# Reading the interface of a minibinder for a transthyretin-like protein

The starting design is an 87-residue minibinder that lays its strands against a transthyretin-like family protein from Bursaphelenchus. All structures and binding effects here come from computation rather than measurement.

Target: MLLLTATIVCLVGVVNSESQGITASGGLTCNGEPLTGANVKFIERDRFVFDPDDLVANVKTDSEGMFHITGRTEEITSIEPYLHFYYRCGSTDCQHFSIRIDDKFIETGDDQRPYDFGIREVSNITGVYMHENC

Starting design: MSPKEAVKRLGREIEEVVEGLSEEEIIEKVYELKEKYEKEDKNLKIEFLEFDGKENILRFIVRINGKEYEVLLQFFDNGPELFIKLL

Predicted complex (target, then binder):
């Protein structure tokens, strides 16, 4: 009596997370002068609704107003990378803006795709918000 | 107190009250806060409450003493942050 057991191999698609990140460099000026000590954060925005955004890396601009920031996070879907900038320029209020880094600069695996923010004068930036703390 | 300072104070009070809440609970809590604050201060109105779940931002308008401010409460893994812009 031979029992033939049919084993149904159900391959559930395994969705692997992938190490993703960015590398960015640039600088800030305040009325033509290096903007030192500005807070620069790499924020990864989660695609999933009601999931808080991730702080991946945080640096400050140096004595020449320059920054270099890099960070990696493990995500199943493509990351949505942002740089957030916190500073004071001509005000006692902390000021803030953010930018979305284009997806072509997302680094996966050993790829290197550096983003050049350039040097930007913060008095020329529109859509700036007040923030309590820098 | 100036309108800007009043909005900053209001924003800090909202941030404190919603601290530790889930994102779903925050929506309900903010509507409760709107009702409370508008009853307590006739010179203050909180309007156009919008939660952008994709962006993790609660956005609203505060009108106080003839000034109008856009207020963003953005949620990060280490807590919410408050952003204010005069319109």
């Amino acid at each position: 009596m031979l029992l033939l057991t049919a084993t149904i191999v159900c391959l559930v698609g395994v969705v692997n997370s992938e190490s993703q990140g960015i590398t960015a460099s640039g600088g800030l000026t305040c009325n033509g002068e290096p903007l030192t000590g500005a807070n620069v954060k790499f924020i990864e925005r989660d695609r999933f609704v009601f999931d808080p955004d991730d702080l991946v890396a945080n640096v400050k601009t140096d004595s020449e107003g320059m920054f270099h920031i890099t960070g990696r996070t493990e995500e199943i879907t493509s990351i949505e990378p942002y740089l957030h900038f916190y500073y004071r320029c001509g005000s006692t209020d902390c000021q803030h803006f953010s930018i979305r880094i284009d997806d072509k600069f997302i680094e996966t695996g050993d790829d290197q795709r550096p983003y050049d923010f350039g040097i930007r004068e913060v008095s020329n930036i529109t859509g700036v918000y007040m923030h309590e703390n820098c | 107190m100036s309108p800007k300072e009043a909005v900053k104070r209001l924003g800090r009070e909202i941030e404190e009250v919603v601290e530790g809440l889930s994102e779903e609970e925050i929506i309900e809590k903010v509507y409760e806060l709107k009702e409370k604050y508008e009853k307590e201060d006739k010179n203050l109105k909180i309007e156009f409450l919008e939660f952008d779940g994709k962006e993790n931002i609660l956005r609203f308008i505060v009108r106080i003493n003839g000034k109008e401010y856009e207020v963003l409460l953005q949620f990060f893994d280490n807590g919410p942050e408050l952003f204010i812009k005069l319109l």

Binder strand 4 and the following loop make backbone hydrogen bonds with target D53, while strand 5 does so with target M130 and H131. Helix 1 faces target D93 and E132, and helix 2 and strand 2 meet target F50. Each mutant is made from and compared with the parent sequence, the best design up to that point. Substitutions are always in the binder.

## 1. E55K

Q: Binder loop residue E55 forms a salt bridge with target R45. What's the predicted binding verdict on E55K?

A: Indifferent: no real change, so the parent sequence stays. K55 still rests against target R45 without the bridge, suggesting that this charge pair contributes little.

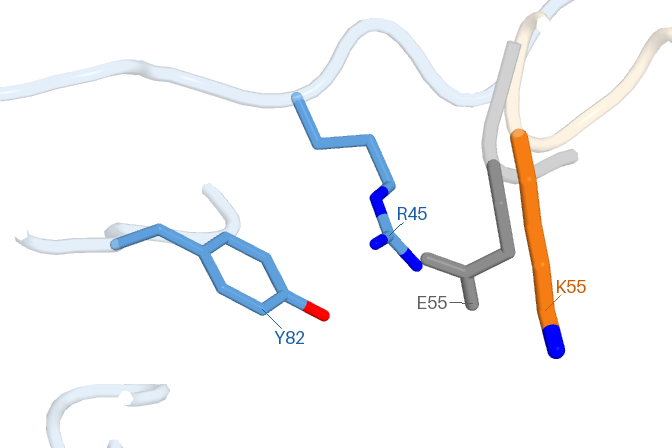
E55K beside target R45 and Y82, with the old side chain gray, the new one orange and target residues blue. Only one of the repeated predictions is pictured each time, with dashes for its possible hydrogen bonds; the text goes by what most predictions agree on, which may be fewer bonds.

## 2. E81K/F83L

Q: On binder strand 5, E81 forms a salt bridge with target K41 and a hydrogen bond with target Y86. Binder F83 contacts target Y86, H96, Y129 and H131. Is E81K/F83L predicted to enhance binding?

A: No, it reduces predicted binding and is dropped. No reliable placement emerges. Charge reversal near target K41 or loss of the aromatic ring could be responsible.

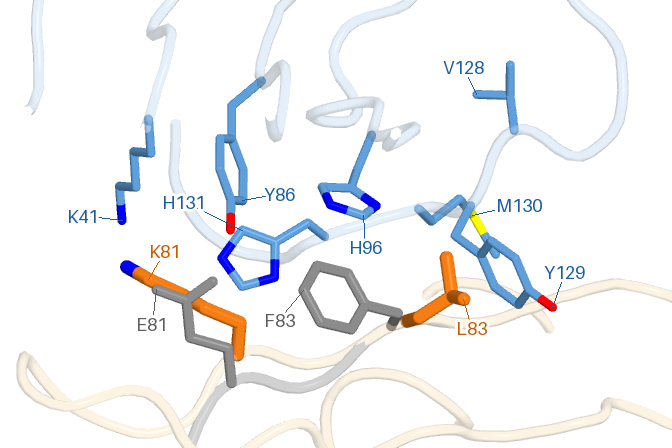
E81K/F83L laid onto the earlier pose, near target K41, Y86, H96, Y129 and H131.

## 3. K54R/Y69F

Q: Binder loop residue K54 grazes target R45 and D46, and Y69 on strand 4 grazes target M130. Does K54R/Y69F show enhanced predicted affinity over the parent sequence?

A: No, comparable, and neither substitution is kept. R54 only brushes target D46, R47 and V49, and F69 has no lasting contact. Both positions seem peripheral.

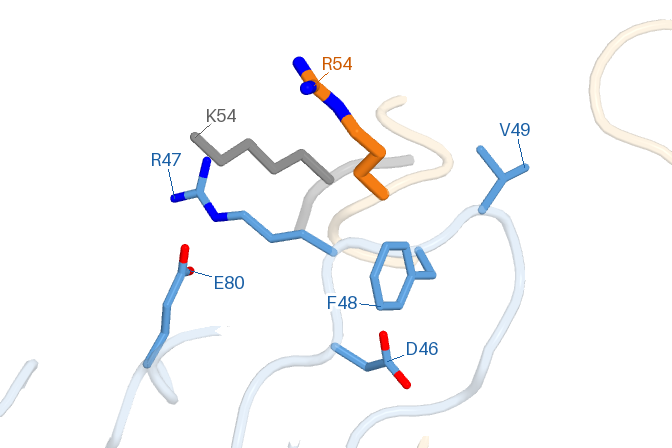
K54R near target D46, R47 and V49.

## 4. G53S

Q: Binder G53, in a loop, lightly touches target F48, V49 and F50. How does G53S change predicted affinity?

A: It probably leaves it unchanged, and glycine stays. Serine just reaches target V49 and F50, apparently fitting without adding anything useful.

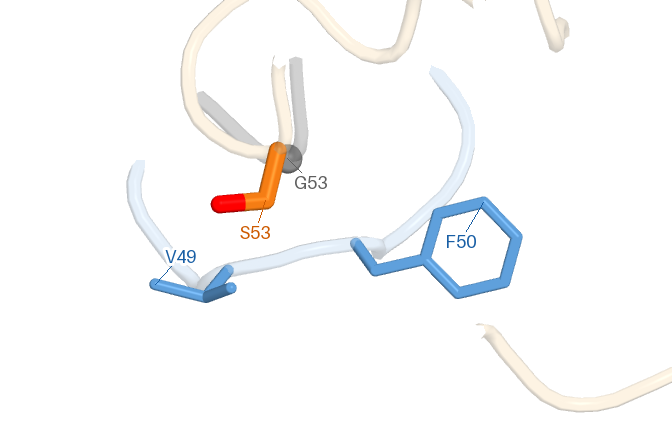
G53S beside target V49 and F50.

## 5. E15K/D77Y

Q: Binder E15, on helix 1, lies near target E132. Binder loop residue D77 bonds to the backbone of target D53 and rests against target D54. Is E15K/D77Y harmful or helpful?

A: Helpful, apparently, with a large predicted gain that makes this the parent sequence. K15 forms a salt bridge with target E132, while Y77 keeps the backbone bond and leans on target L55. Binder E81 exchanges its bridge to target K41 for a hydrogen bond to target H131. Removing two acid-to-acid repulsions likely helps, though neither substitution can be credited alone.

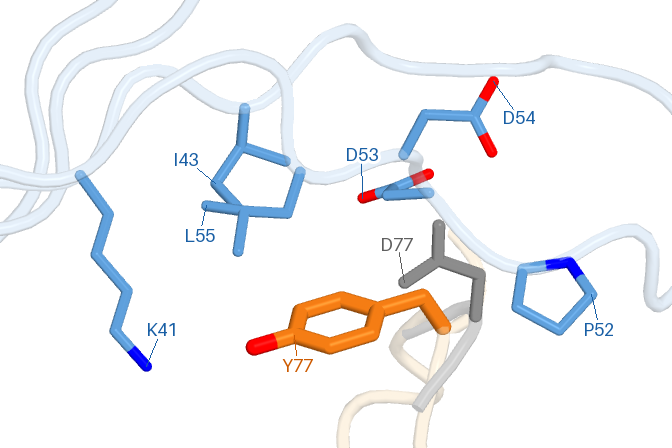
D77Y near target D53, D54 and L55.

## 6. F83L

Q: Binder F83 now sits against target H96, Y129 and H131. What's the predicted binding verdict on F83L alone?

A: Unfavorable: weaker binding, so F83 stays. Leucine reaches the same residues, but binder L82 loses its backbone hydrogen bond to target H131, and binder R12 its bridge to target E132. A flat ring probably fills this aromatic patch better.

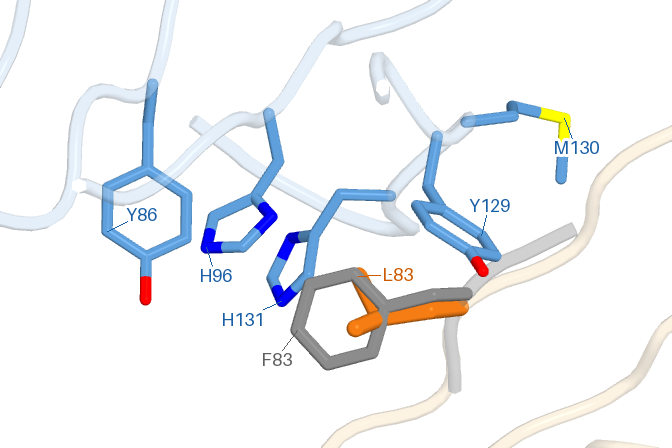
F83L among target Y86, H96, Y129 and H131.

## 7. K15E/L72R

Q: Binder K15 pairs with target E132, and L72 on strand 4 lies against target Y129. Is K15E/L72R predicted to enhance binding?

A: No, it sharply reduces predicted binding and is discarded. With no dependable pose, the cause is uncertain: E15 may restore repulsion, and arginine may suit the target's tyrosine less well than leucine does.

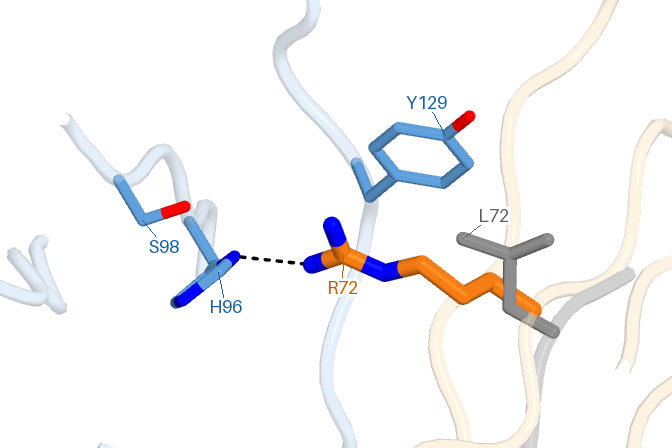
L72R near target H96, S98 and Y129.

## 8. R12L/L72Q

Q: Binder R12, on helix 1, forms a salt bridge with target E132, and binder L72 contacts target Y129. Does R12L/L72Q show enhanced predicted affinity over the parent sequence?

A: No, greatly diminished, and it is set aside. L12 touches target E132 without a charge, and binder K8 loses its bridge to target D93. Q72 gains a hydrogen bond to target Y129, which apparently cannot offset the lost charge pairs, the lost nonpolar side chain at 72, or both.

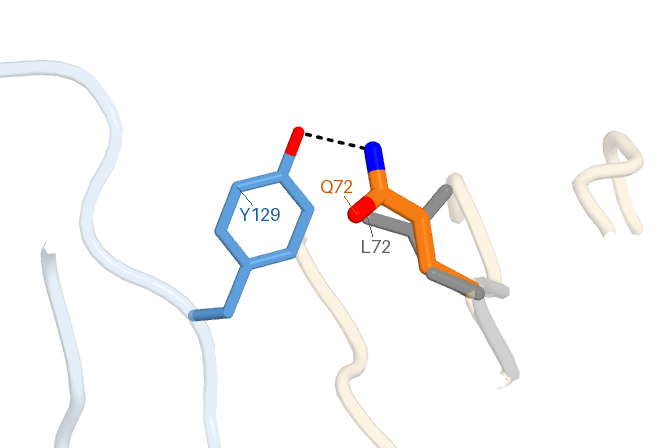
L72Q beside target Y129.

## 9. V17A/K54Y

Q: Binder V17, on helix 1, makes no persistent target contact, and binder K54 skims target R45 and R47. How does V17A/K54Y change predicted affinity?

A: It probably leaves it unchanged, and the parent sequence stands. A17 stays clear of the target, while Y54 settles against target R47 and V49. Extra contact at this edge seems to bring little.

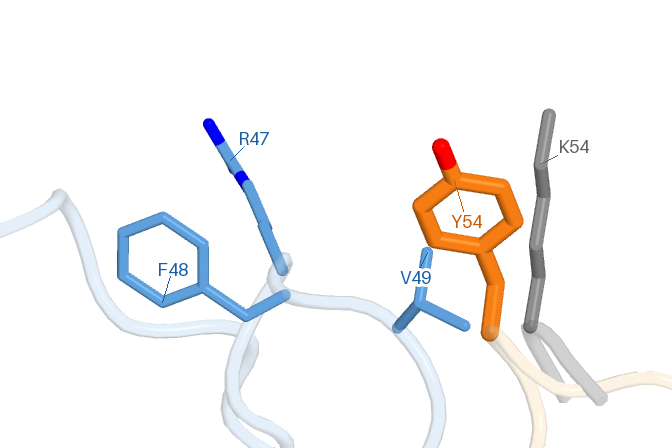
K54Y near target R47, F48 and V49.

## 10. N56V/E81T

Q: Binder N56, on strand 3, hydrogen-bonds to target D53 and the backbone of target D51. Binder E81 hydrogen-bonds to target H131. Is N56V/E81T harmful or helpful?

A: Harmful, apparently: predicted binding falls steeply, and neither substitution is kept. The mutant cannot be placed with confidence. Valine has no side-chain hydrogen-bonding group, and threonine may be too short to replace glutamate.

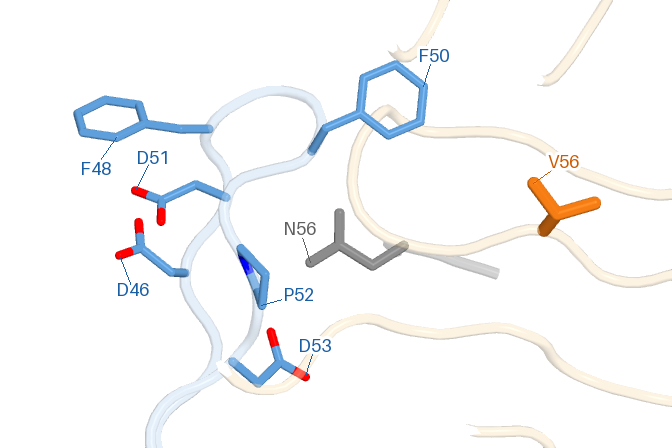
N56V laid onto the earlier pose, near target F50, D51, P52 and D53.

## 11. Q74H

Q: Binder Q74, on strand 4, now only brushes target R45, D53 and H84. What's the predicted binding verdict on Q74H?

A: Favorable: stronger binding, and this becomes the parent sequence. H74 hydrogen-bonds to target D53. Binder N56 gains contact with target F50 and D53, and binder F75 with target P52. The more rigid histidine may hold its donor in place and steady this region.

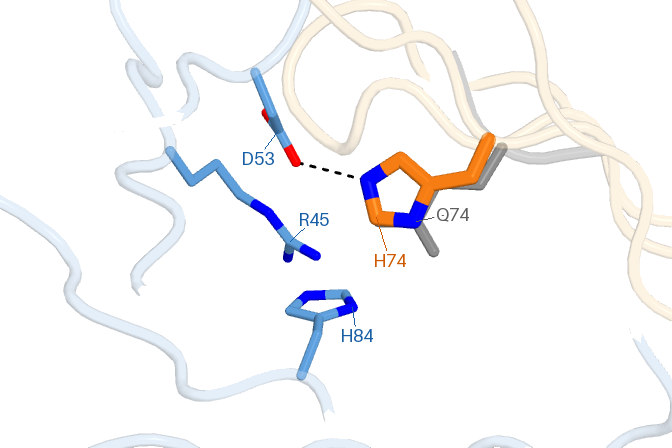
Q74H near target R45, D53 and H84.

## 12. K15Y/F75N

Q: Binder K15 pairs with target E132. Binder F75, on strand 4, contacts target F50 and P52 and bonds backbone to backbone with target D53. Is K15Y/F75N predicted to enhance binding?

A: No, it greatly reduces predicted binding and is dropped. No trustworthy pose is found. Losing the charge, the hydrophobic ring at 75, or both could explain this.

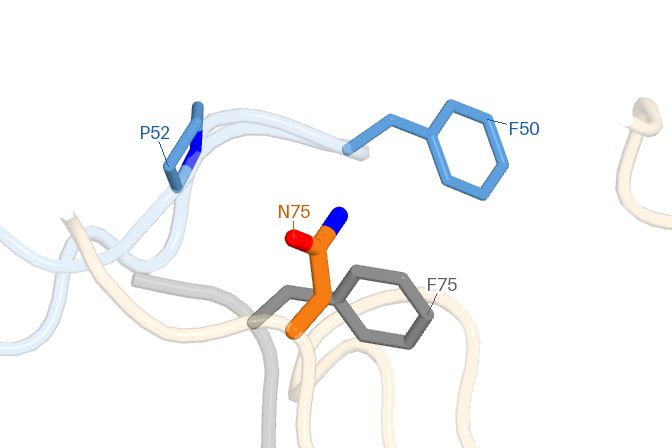
F75N beside target F50 and P52.

## 13. F76E

Q: Binder F76, on strand 4, nestles against target I43, D53 and H84. Does F76E show enhanced predicted affinity over the parent sequence?

A: No, greatly diminished, so F76 stays. Glutamate merely grazes target P52, D53, H84 and Y86. It likely leaves a partly nonpolar patch unfilled while bringing negative charge close to target D53.

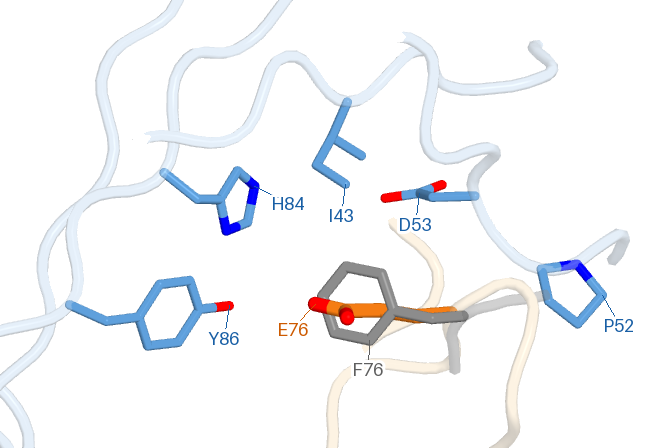
F76E near target I43, D53, H84 and Y86.

## 14. E70I/Y77N

Q: Binder E70, on strand 4, hydrogen-bonds to target Y129. Binder Y77 leans on target L55 and bonds to the backbone of target D53. How does E70I/Y77N change predicted affinity?

A: It probably lowers it, and the mutant is discarded. I70 touches target Y129 without the hydrogen bond. N77 keeps the backbone bond but trades contact with target L55 for a hydrogen bond to target D54. Either loss may matter.

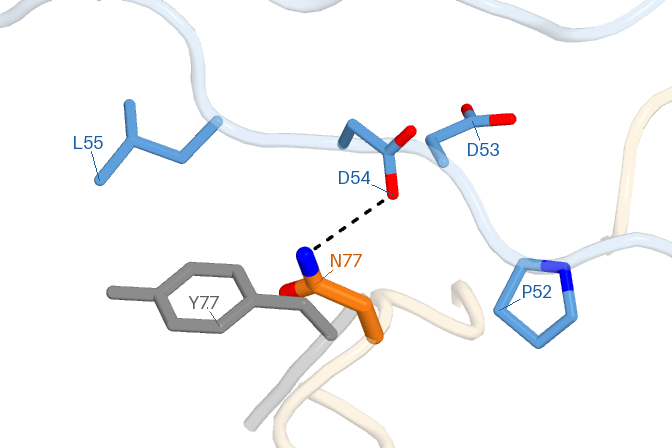
Y77N near target D53, D54 and L55.

## 15. G53Y/N56I

Q: Binder G53 skims target V49, F50 and D51. Binder N56 hydrogen-bonds to target D51 and D53 and contacts target F50 and P52. Is G53Y/N56I harmful or helpful?

A: Harmful, apparently: predicted binding weakens, so the parent sequence stands. Y53 only grazes target V49. I56 touches target F50 and D51 without either hydrogen bond, and binder F75 loses contact with target F50 and P52. As with N56V, missing polar bonds are a plausible cause, though neither substitution at 56 is tested alone.

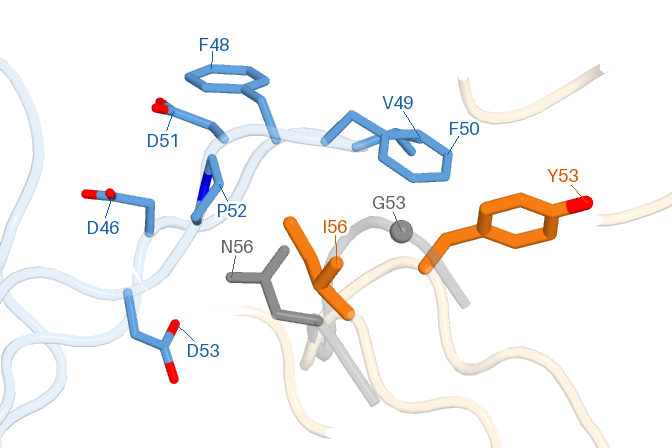
G53Y/N56I near target V49, F50, D51 and D53.

## 16. R12H/L82H

Q: Binder R12 forms a salt bridge with target E132. Binder L82, on strand 5, touches that glutamate and makes a backbone hydrogen bond to target H131. What's the predicted binding verdict on R12H/L82H?

A: Unfavorable: weaker binding, and neither is kept. H82 preserves both contacts, while the shorter, mostly neutral H12 scarcely reaches target E132. The lost bridge is a likely contributor.

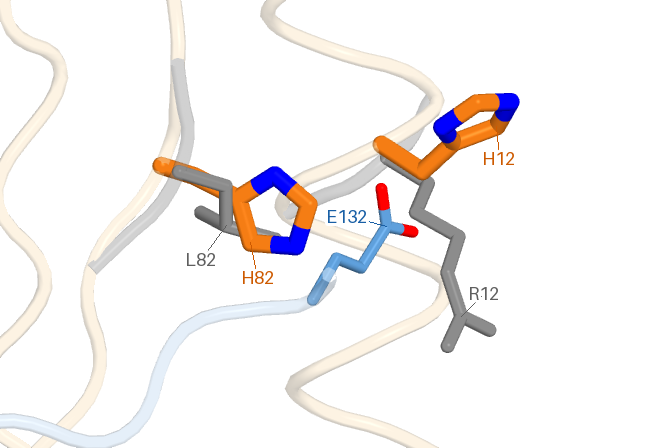
R12H/L82H beside target E132.

## 17. E23N/F76Y

Q: Binder E23, on helix 2, rests against target F50, and binder F76 against target I43, D53 and H84. Is E23N/F76Y predicted to enhance binding?

A: No, it strongly reduces predicted binding and is set aside. Binder N23, F51 and N56 all lose contact with target F50, and Y76 retains only target D53. The added hydroxyl may fit poorly, or the shorter N23 may loosen the grip on target F50.

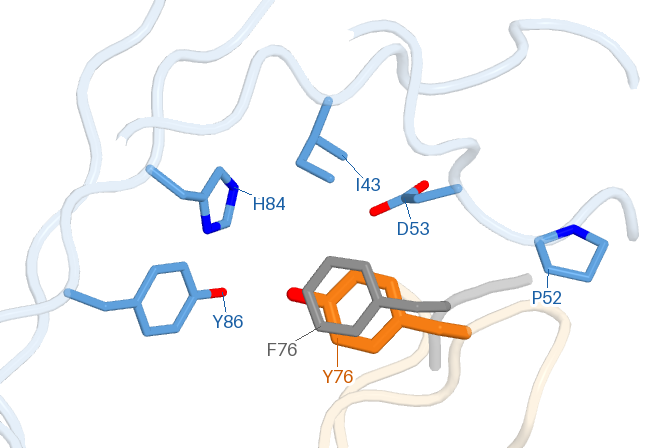
F76Y near target I43, D53 and H84.

## 18. K15R/I84Q

Q: Binder K15 pairs with target E132. Binder I84, on strand 5, holds target M130 through both side-chain contact and a backbone hydrogen bond. Does K15R/I84Q show enhanced predicted affinity over the parent sequence?

A: No, greatly diminished, and the mutant is dropped. Its placement is unreliable. Since arginine keeps the charge, suspicion leans toward the polar glutamine replacing a strand-favoring hydrophobic residue, but the two are not separated.

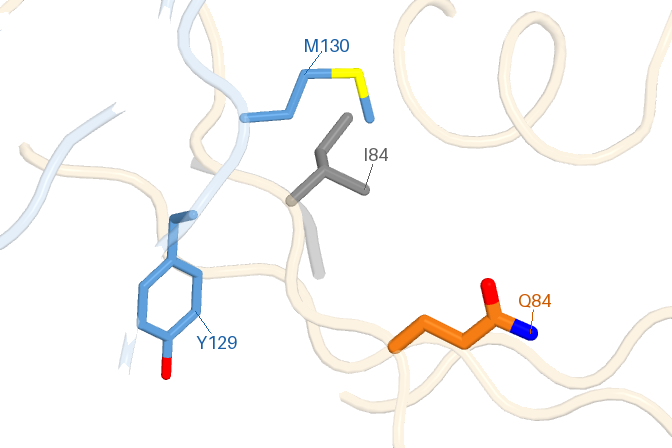
I84Q laid onto the earlier pose, beside target Y129 and M130.

## 19. I27L/L73I

Q: Binder I27, on helix 2, and L73, on strand 4, have no persistent target contacts. How does I27L/L73I change predicted affinity?

A: It probably raises it, and both substitutions are kept. Neither new residue steadily touches the target. Binder Y77 gains contact with target D54, while binder E55 loses its bridges to target R45 and R47. The contacts do not explain the gain, which may come from repacking within the binder.

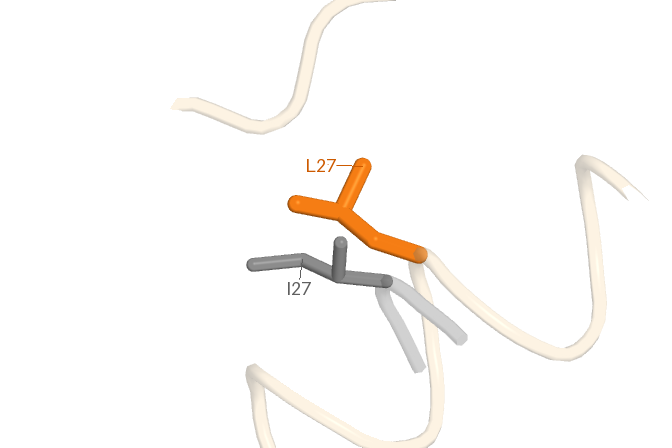
I27L, with no target residue close enough to be drawn.

## What the target wants

The best design carries E15K, I27L, L73I, Q74H and D77Y. It is predicted to bind far better than the start, with a confidently modelled interface.

Final design: MSPKEAVKRLGREIKEVVEGLSEEEILEKVYELKEKYEKEDKNLKIEFLEFDGKENILRFIVRINGKEYEVLIHFFYNGPELFIKLL

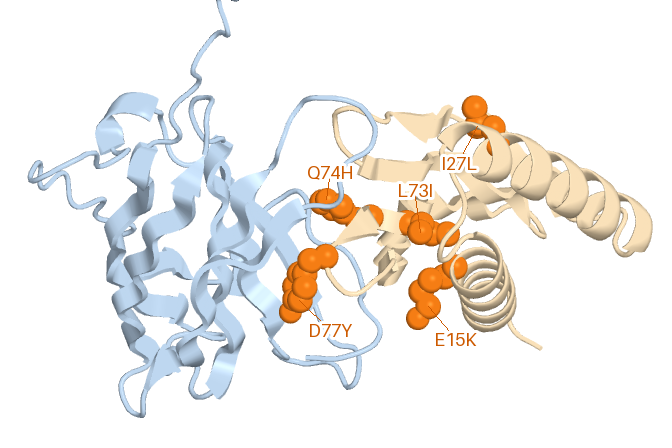
The final complex, with the target pale blue, the binder pale orange and side chains that differ from the start as orange spheres.

The predictions favor a binder that keeps its backbone hydrogen bonds to target D53, M130 and H131, with well-fitted side chains around them. The clearest evidence, from single substitutions, supports binder F76 against target I43 and H84, binder F83 among the target's histidine and tyrosine rings, and binder H74 bonding to target D53.

Paired substitutions point less certainly to positive binder residues at 12 and 15 facing target E132, and to hydrophobic or aromatic ones at 72, 75, 77 and 84 against target Y129, F50, L55 and M130, respectively. They also favor retaining the hydrogen bonds of binder N56, E70 and E81 and the contact between binder E23 and target F50, along with L27 and I73 away from the interface.

The modelled results argue against placing acids beside target D53, D54 or E132, and against replacing fitted rings with smaller or polar side chains. Binder loop positions 53 to 55 tolerate several substitutions but show no predicted gain.